Substitutions in an antibody Fv against a crab fatty acid-binding protein-like target

The target was a fatty acid-binding protein-like sequence from Eubrachyura: MVQFNGTYKLEKNENLDAFLSKMDVGFMKRKMAGSVKPSVVIEVEGDKWKLVTHTPASTITWDFTLGTEVTLPTNEGREVKAVFTLEGNKLIQRSLTGKEAEVDNVREFTDDAFIMHLTHKESGLKCTRTFKRT

The starting Fv, numbered sequentially along each chain, was: VH: QVKLVESGGGVVQPGRSLRLSCEASGFTISKNNIHWVRQAPGKGLEWVAVIDVNGDNKYYADSVKGRFTISRDNSKNTVFMQMDSLRAEDTAVYYCHRFTIHNTGWEHYWGQGTLVTVSS VL: DIQMTQSPSTLSASVGDRVTITCRASQFGSFFLAWYQQKPGKAPKLLIYKASTLQSGVPSRFSGSGSETHFTLTISSLQPDDVATYYCQESDLAQFTFGQGTKVEIK

All structures were predicted, and every binding outcome was computed from them rather than measured.

Design 1. Heavy Asn57His, heavy Asn103Arg and light Phe32Ile were combined. Asn57 had grazed target Lys37 and Pro56, Asn103 had hydrogen-bonded to the backbone of target Thr61 and Asp63, and Phe32 had rested on target Ile60, Asn75 and Gly77. The expectation was that binding became much weaker than in the parent, the best design so far. No reliable pose emerged, so the loss could not be traced to any one substitution.

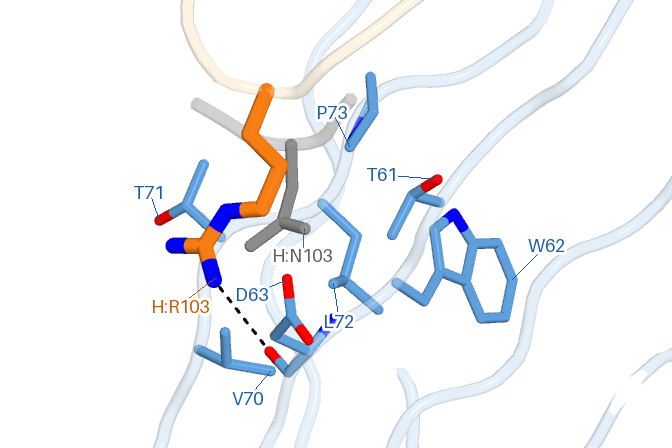
Heavy Asn103Arg is shown near target Thr61, Asp63 and Leu72, with the old side chain gray, the new one orange and target residues blue. Throughout, dashed lines are the polar contacts of just the one model drawn; only those that persist from model to model count as bonds in the text.

Design 2. Light Phe32Tyr added a hydroxyl to the CDR-L1 ring lying against target Ile60, Asn75 and Gly77. The takeaway was that predicted binding held steady. Tyrosine hydrogen-bonded to the backbone of target Thr74 but left Ile60 and Asn75, apparently an even trade of packing for polar contact.

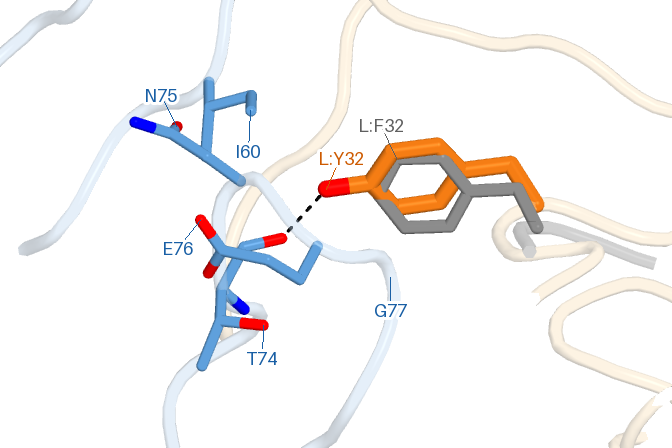
Light Phe32Tyr is shown with target Ile60, Thr74, Asn75 and Gly77.

Design 3. Heavy Val53Phe enlarged a CDR-H2 side chain that touched target His54. The variant was predicted to bind as well as the parent. The ring reached target Ser39 as well as His54, suggesting that this strand surface had room for bulk but offered little in return.

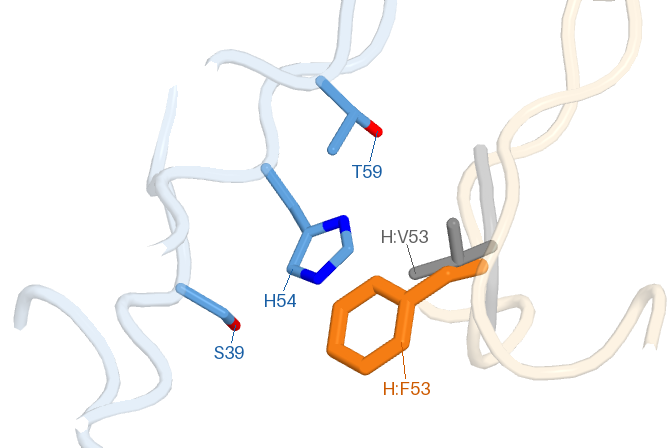
Heavy Val53Phe is shown with target Ser39, His54 and Thr59.

Design 4. Heavy Asn57Glu altered the CDR-H2 residue that only brushed target Lys37 and Pro56. Applied to the parent, it was computed to favor binding, and it was carried forward. Glutamate lay against target Val36, Lys37 and Pro56 and hydrogen-bonded to the Lys37 backbone. Its extra length probably brought these loops within reach. Heavy Asn33 also shifted its hydrogen bonding from target Ser58 to Thr59.

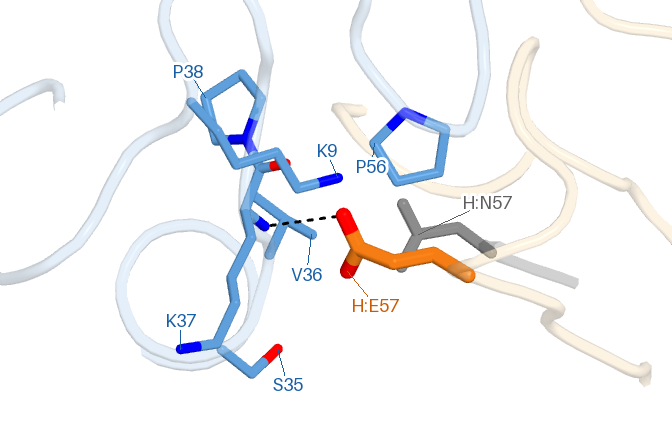
Heavy Asn57Glu is shown with target Val36, Lys37 and Pro56.

Design 5. Heavy Glu57Asp, Thr100His and His102Ile were made together. Glu57 had held the target loop at Lys37. In CDR-H3, Thr100 had skimmed target Thr59, while His102 had touched target Thr61 and hydrogen-bonded to Asp63. Binding was expected to weaken greatly. Asp57 formed a salt bridge with target Lys9 but left the loop, His100 hydrogen-bonded to Thr61, and Ile102 lost the bond to Asp63. The shorter acid and the nonpolar isoleucine were both plausible causes.

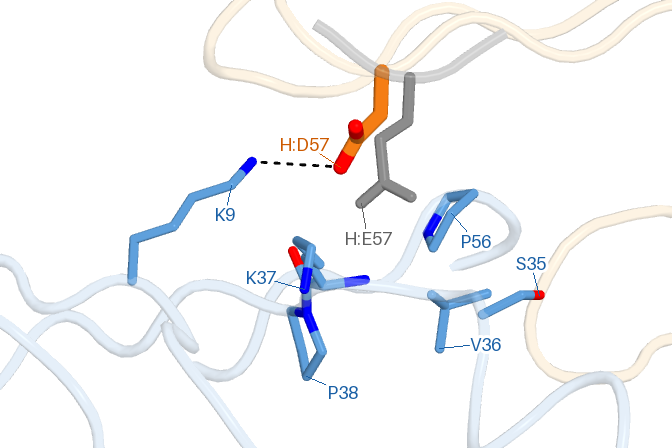
Heavy Glu57Asp is shown with target Lys9, Val36, Lys37 and Pro56.

Design 6. Heavy Asn103Gln accompanied light Gly29Asp and Ser30Asp. Asn103 had bonded to the target strand at Thr61 and Asp63, whereas the light residues had only approached target Lys29 and Glu76. Overall, predicted binding held steady. Gln103 kept the Asp63 bond but lost the backbone pairing with Thr61. Asp29 hydrogen-bonded to the backbone of target Gly26, and Asp30 formed a salt bridge with target Arg78. These gains may have offset the looser hold on the strand.

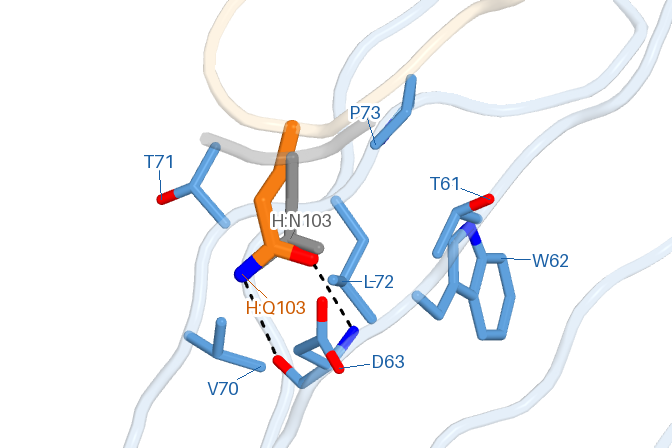
Heavy Asn103Gln is shown with target Thr61, Asp63 and Leu72.

Design 7. Heavy Asn33Phe replaced a CDR-H1 amide that hydrogen-bonded to the backbone of target Thr55, Pro56 and Thr59. The variant was predicted to be a far worse binder than the parent. The ring lay against target His54, Thr55 and Pro56 without those bonds. Heavy His35 also lost target Ala57, and heavy Asp56 lost its salt bridge to target Lys9. The exposed backbone of this turn seemed to need a compact polar partner.

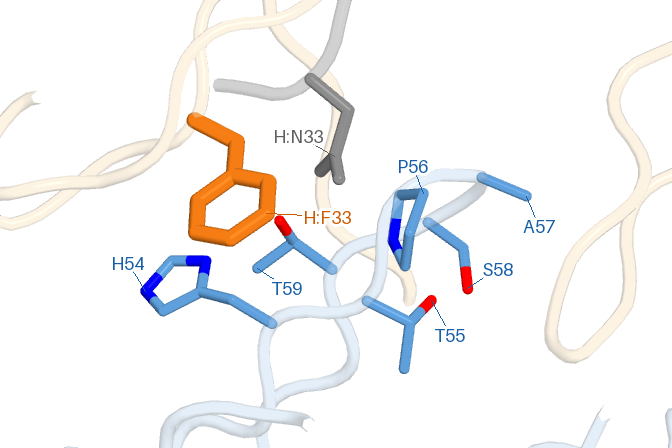
Heavy Asn33Phe is shown with the target segment from His54 to Thr59.

Design 8. Light Asp92Phe replaced a CDR-L3 acid that formed a salt bridge with target Lys29 and touched Met32. Applied to the parent, it was computed to be neutral for binding. The ring covered both helix residues, and heavy Glu57 gained a salt bridge with target Lys9. Nonpolar contact may have compensated for the lost charge pair, particularly as light Glu90 still paired with Lys29.

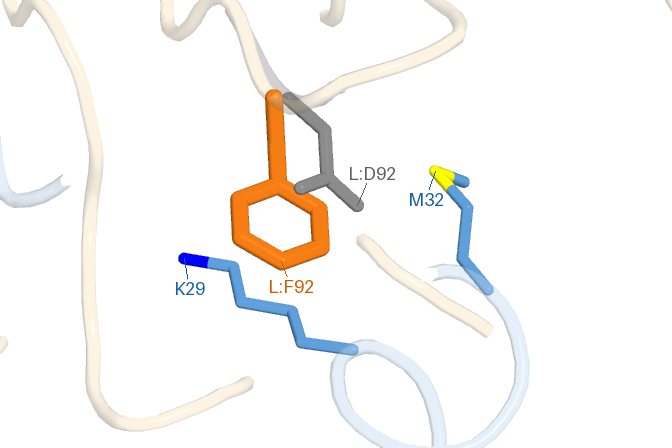
Light Asp92Phe is shown with target Lys29 and Met32.

Design 9. Heavy Val53Leu was combined with light Glu90Lys and Asp92Phe. Val53 had touched target His54, and both acids had formed salt bridges with target Lys29. The expectation was weaker binding. Leu53 reached target Ser39 and Phe92 touched Lys29, but Lys90 found no stable partner and the pose shifted. Since Asp92Phe and a larger residue at heavy 53 had each been tolerated, suspicion fell on the charge reversal, which left Lys29 without either acid.

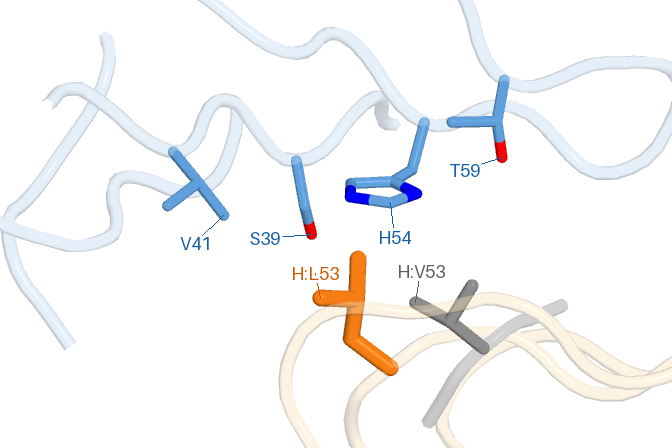
Heavy Val53Leu is shown with target Ser39, Val41 and His54.

Design 10. Heavy Asn54Gly removed a CDR-H2 side chain in marginal contact with target Lys9 and Ser39. The result was no appreciable change in predicted binding. Glycine made no lasting contact, so the amide had probably contributed little.

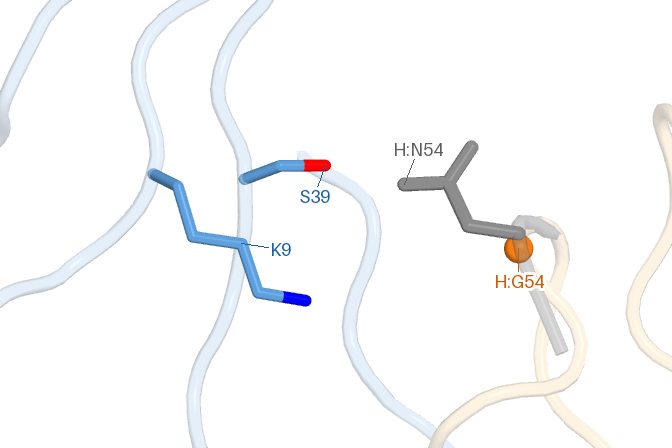
Heavy Asn54Gly is shown with target Lys9 and Ser39.

Design 11. Heavy Glu57Leu, heavy Asn103Phe and light Phe96Val were introduced together. Glu57 and Asn103 had hydrogen-bonded to the target backbone at Lys37 and Asp63, respectively, and Phe96 had grazed target Ala57. The variant was predicted to bind far less well than the parent, and its placement was too uncertain to yield contacts. Neither new heavy side chain could form hydrogen bonds, a possible but unconfirmed explanation.

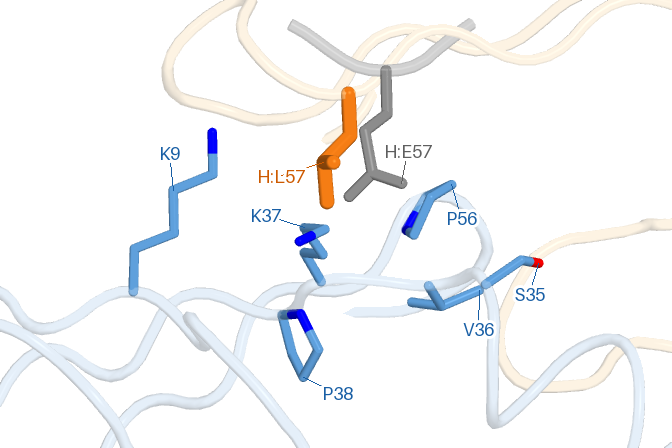
Heavy Glu57Leu is shown with target Val36, Lys37 and Pro56.

Design 12. Light Leu93Tyr changed a CDR-L3 residue nestled among target Met32, Ala33, Val36 and Thr55, whose backbone paired with target Ala57. Applied to the parent, it was computed to favor binding, and it was retained alongside heavy Glu57. Tyrosine gave up Thr55 but kept the other contacts, added target Lys29 and hydrogen-bonded to target Glu76. Light Gly29 and Phe31 also engaged Lys29. A ring with a polar tip probably suited a nonpolar helix face bordered by an acidic loop residue.

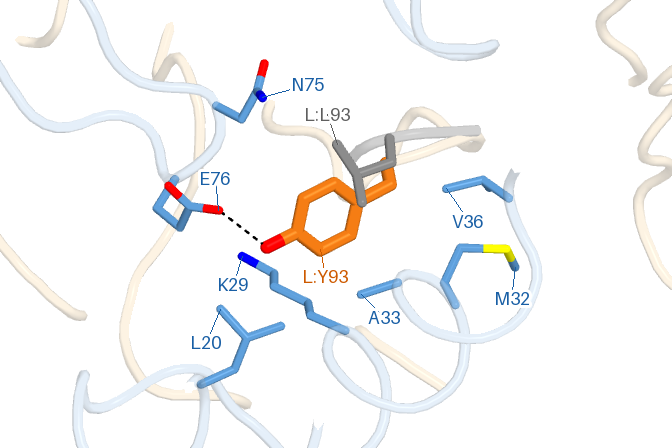
Light Leu93Tyr is shown with target Lys29, Met32, Ala33, Val36 and Glu76.

Design 13. Heavy Val50Pro was joined by light Phe28Gly and Ala94Ser. Val50 had touched target Pro56, Phe28 had rested on target Asp24 and paired with the Gly26 backbone, and Ala94 had contacted target Met32 and Pro56. Binding was expected to weaken. Pro50 still met Pro56, but Gly28 and Ser94 made only faint contacts, and heavy Asn33 lost its hold on Pro56. Reduced packing was a likely cause, although the substitutions were not separated.

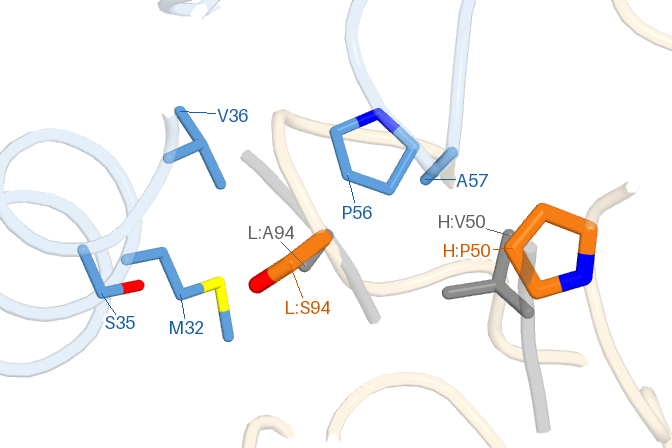
Light Ala94Ser and heavy Val50Pro are shown with target Met32, Val36, Pro56 and Ala57.

Design 14. Heavy Asn33Ser, Val53Phe and Phe99Leu were combined. In the parent, Asn33 had hydrogen-bonded to the backbone of target Pro56, Val53 had touched target His54, and Phe99 had rested on target Ser58. The takeaway was that predicted binding improved, and all three were kept. Ser33 bonded to the backbone of both Thr55 and Pro56, Phe53 added target Ser39, and Leu99 kept Ser58 while pairing its backbone with target Thr59. Val53Phe alone had been neutral in an earlier parent, so the smaller residues at 33 and 99 may have let the turn settle closer, but neither was tested alone.

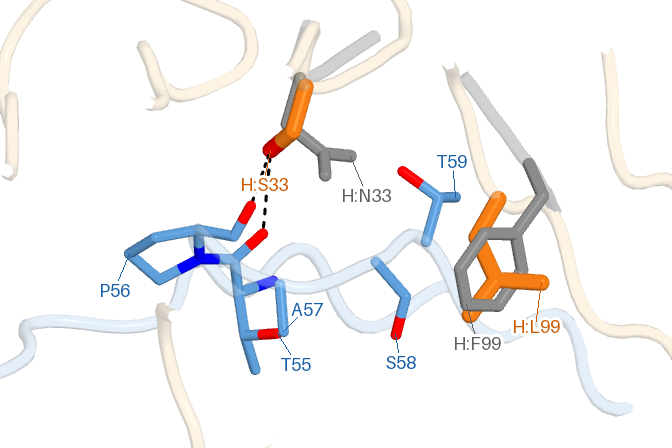
Heavy Asn33Ser and Phe99Leu are shown with the target segment from Thr55 to Thr59.

Design 14 was the best overall, with a confidently modelled interface and far better predicted binding than the start. It carried heavy Asn33Ser, Val53Phe, Asn57Glu and Phe99Leu, together with light Leu93Tyr: VH: QVKLVESGGGVVQPGRSLRLSCEASGFTISKNSIHWVRQAPGKGLEWVAVIDFNGDEKYYADSVKGRFTISRDNSKNTVFMQMDSLRAEDTAVYYCHRLTIHNTGWEHYWGQGTLVTVSS VL: DIQMTQSPSTLSASVGDRVTITCRASQFGSFFLAWYQQKPGKAPKLLIYKASTLQSGVPSRFSGSGSETHFTLTISSLQPDDVATYYCQESDYAQFTFGQGTKVEIK

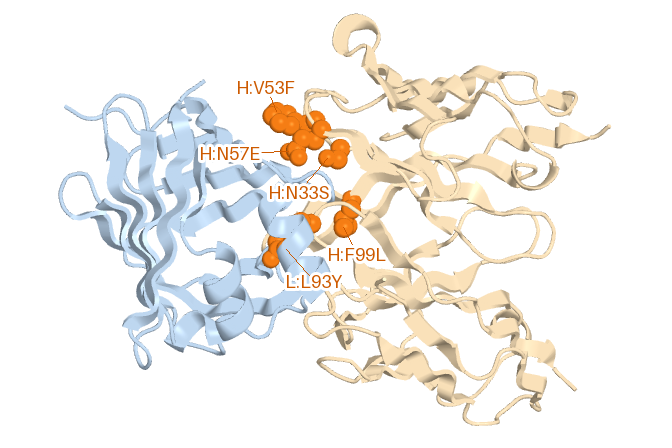
The final complex is shown with the target pale blue, the binder pale orange and side chains differing from the start as orange spheres.

The predictions favored a binder that met the target's exposed backbone from Thr55 to Asp63. This meant a small polar residue at heavy 33, His35 beside the turn, and CDR-H3 pairing along the strand through heavy Leu99, Ile101 and Asn103, with His102 bonding to target Asp63. They also favored glutamate at heavy 57 to reach the target's Lys37 loop, tyrosine at light 93 to span the helix and Glu76, and an acid at light 90 facing target Lys29. Heavy 53 and 54 and light 92 were more permissive, and light 32 accepted either phenylalanine or tyrosine.

The clearest thing to avoid was a bulky ring at heavy 33. On the less certain evidence of combined substitutions, the predictions also disfavored a positive charge at light 90, loss of the polar side chains at heavy 57, 102 and 103, and loss of packing at light 28 and 94.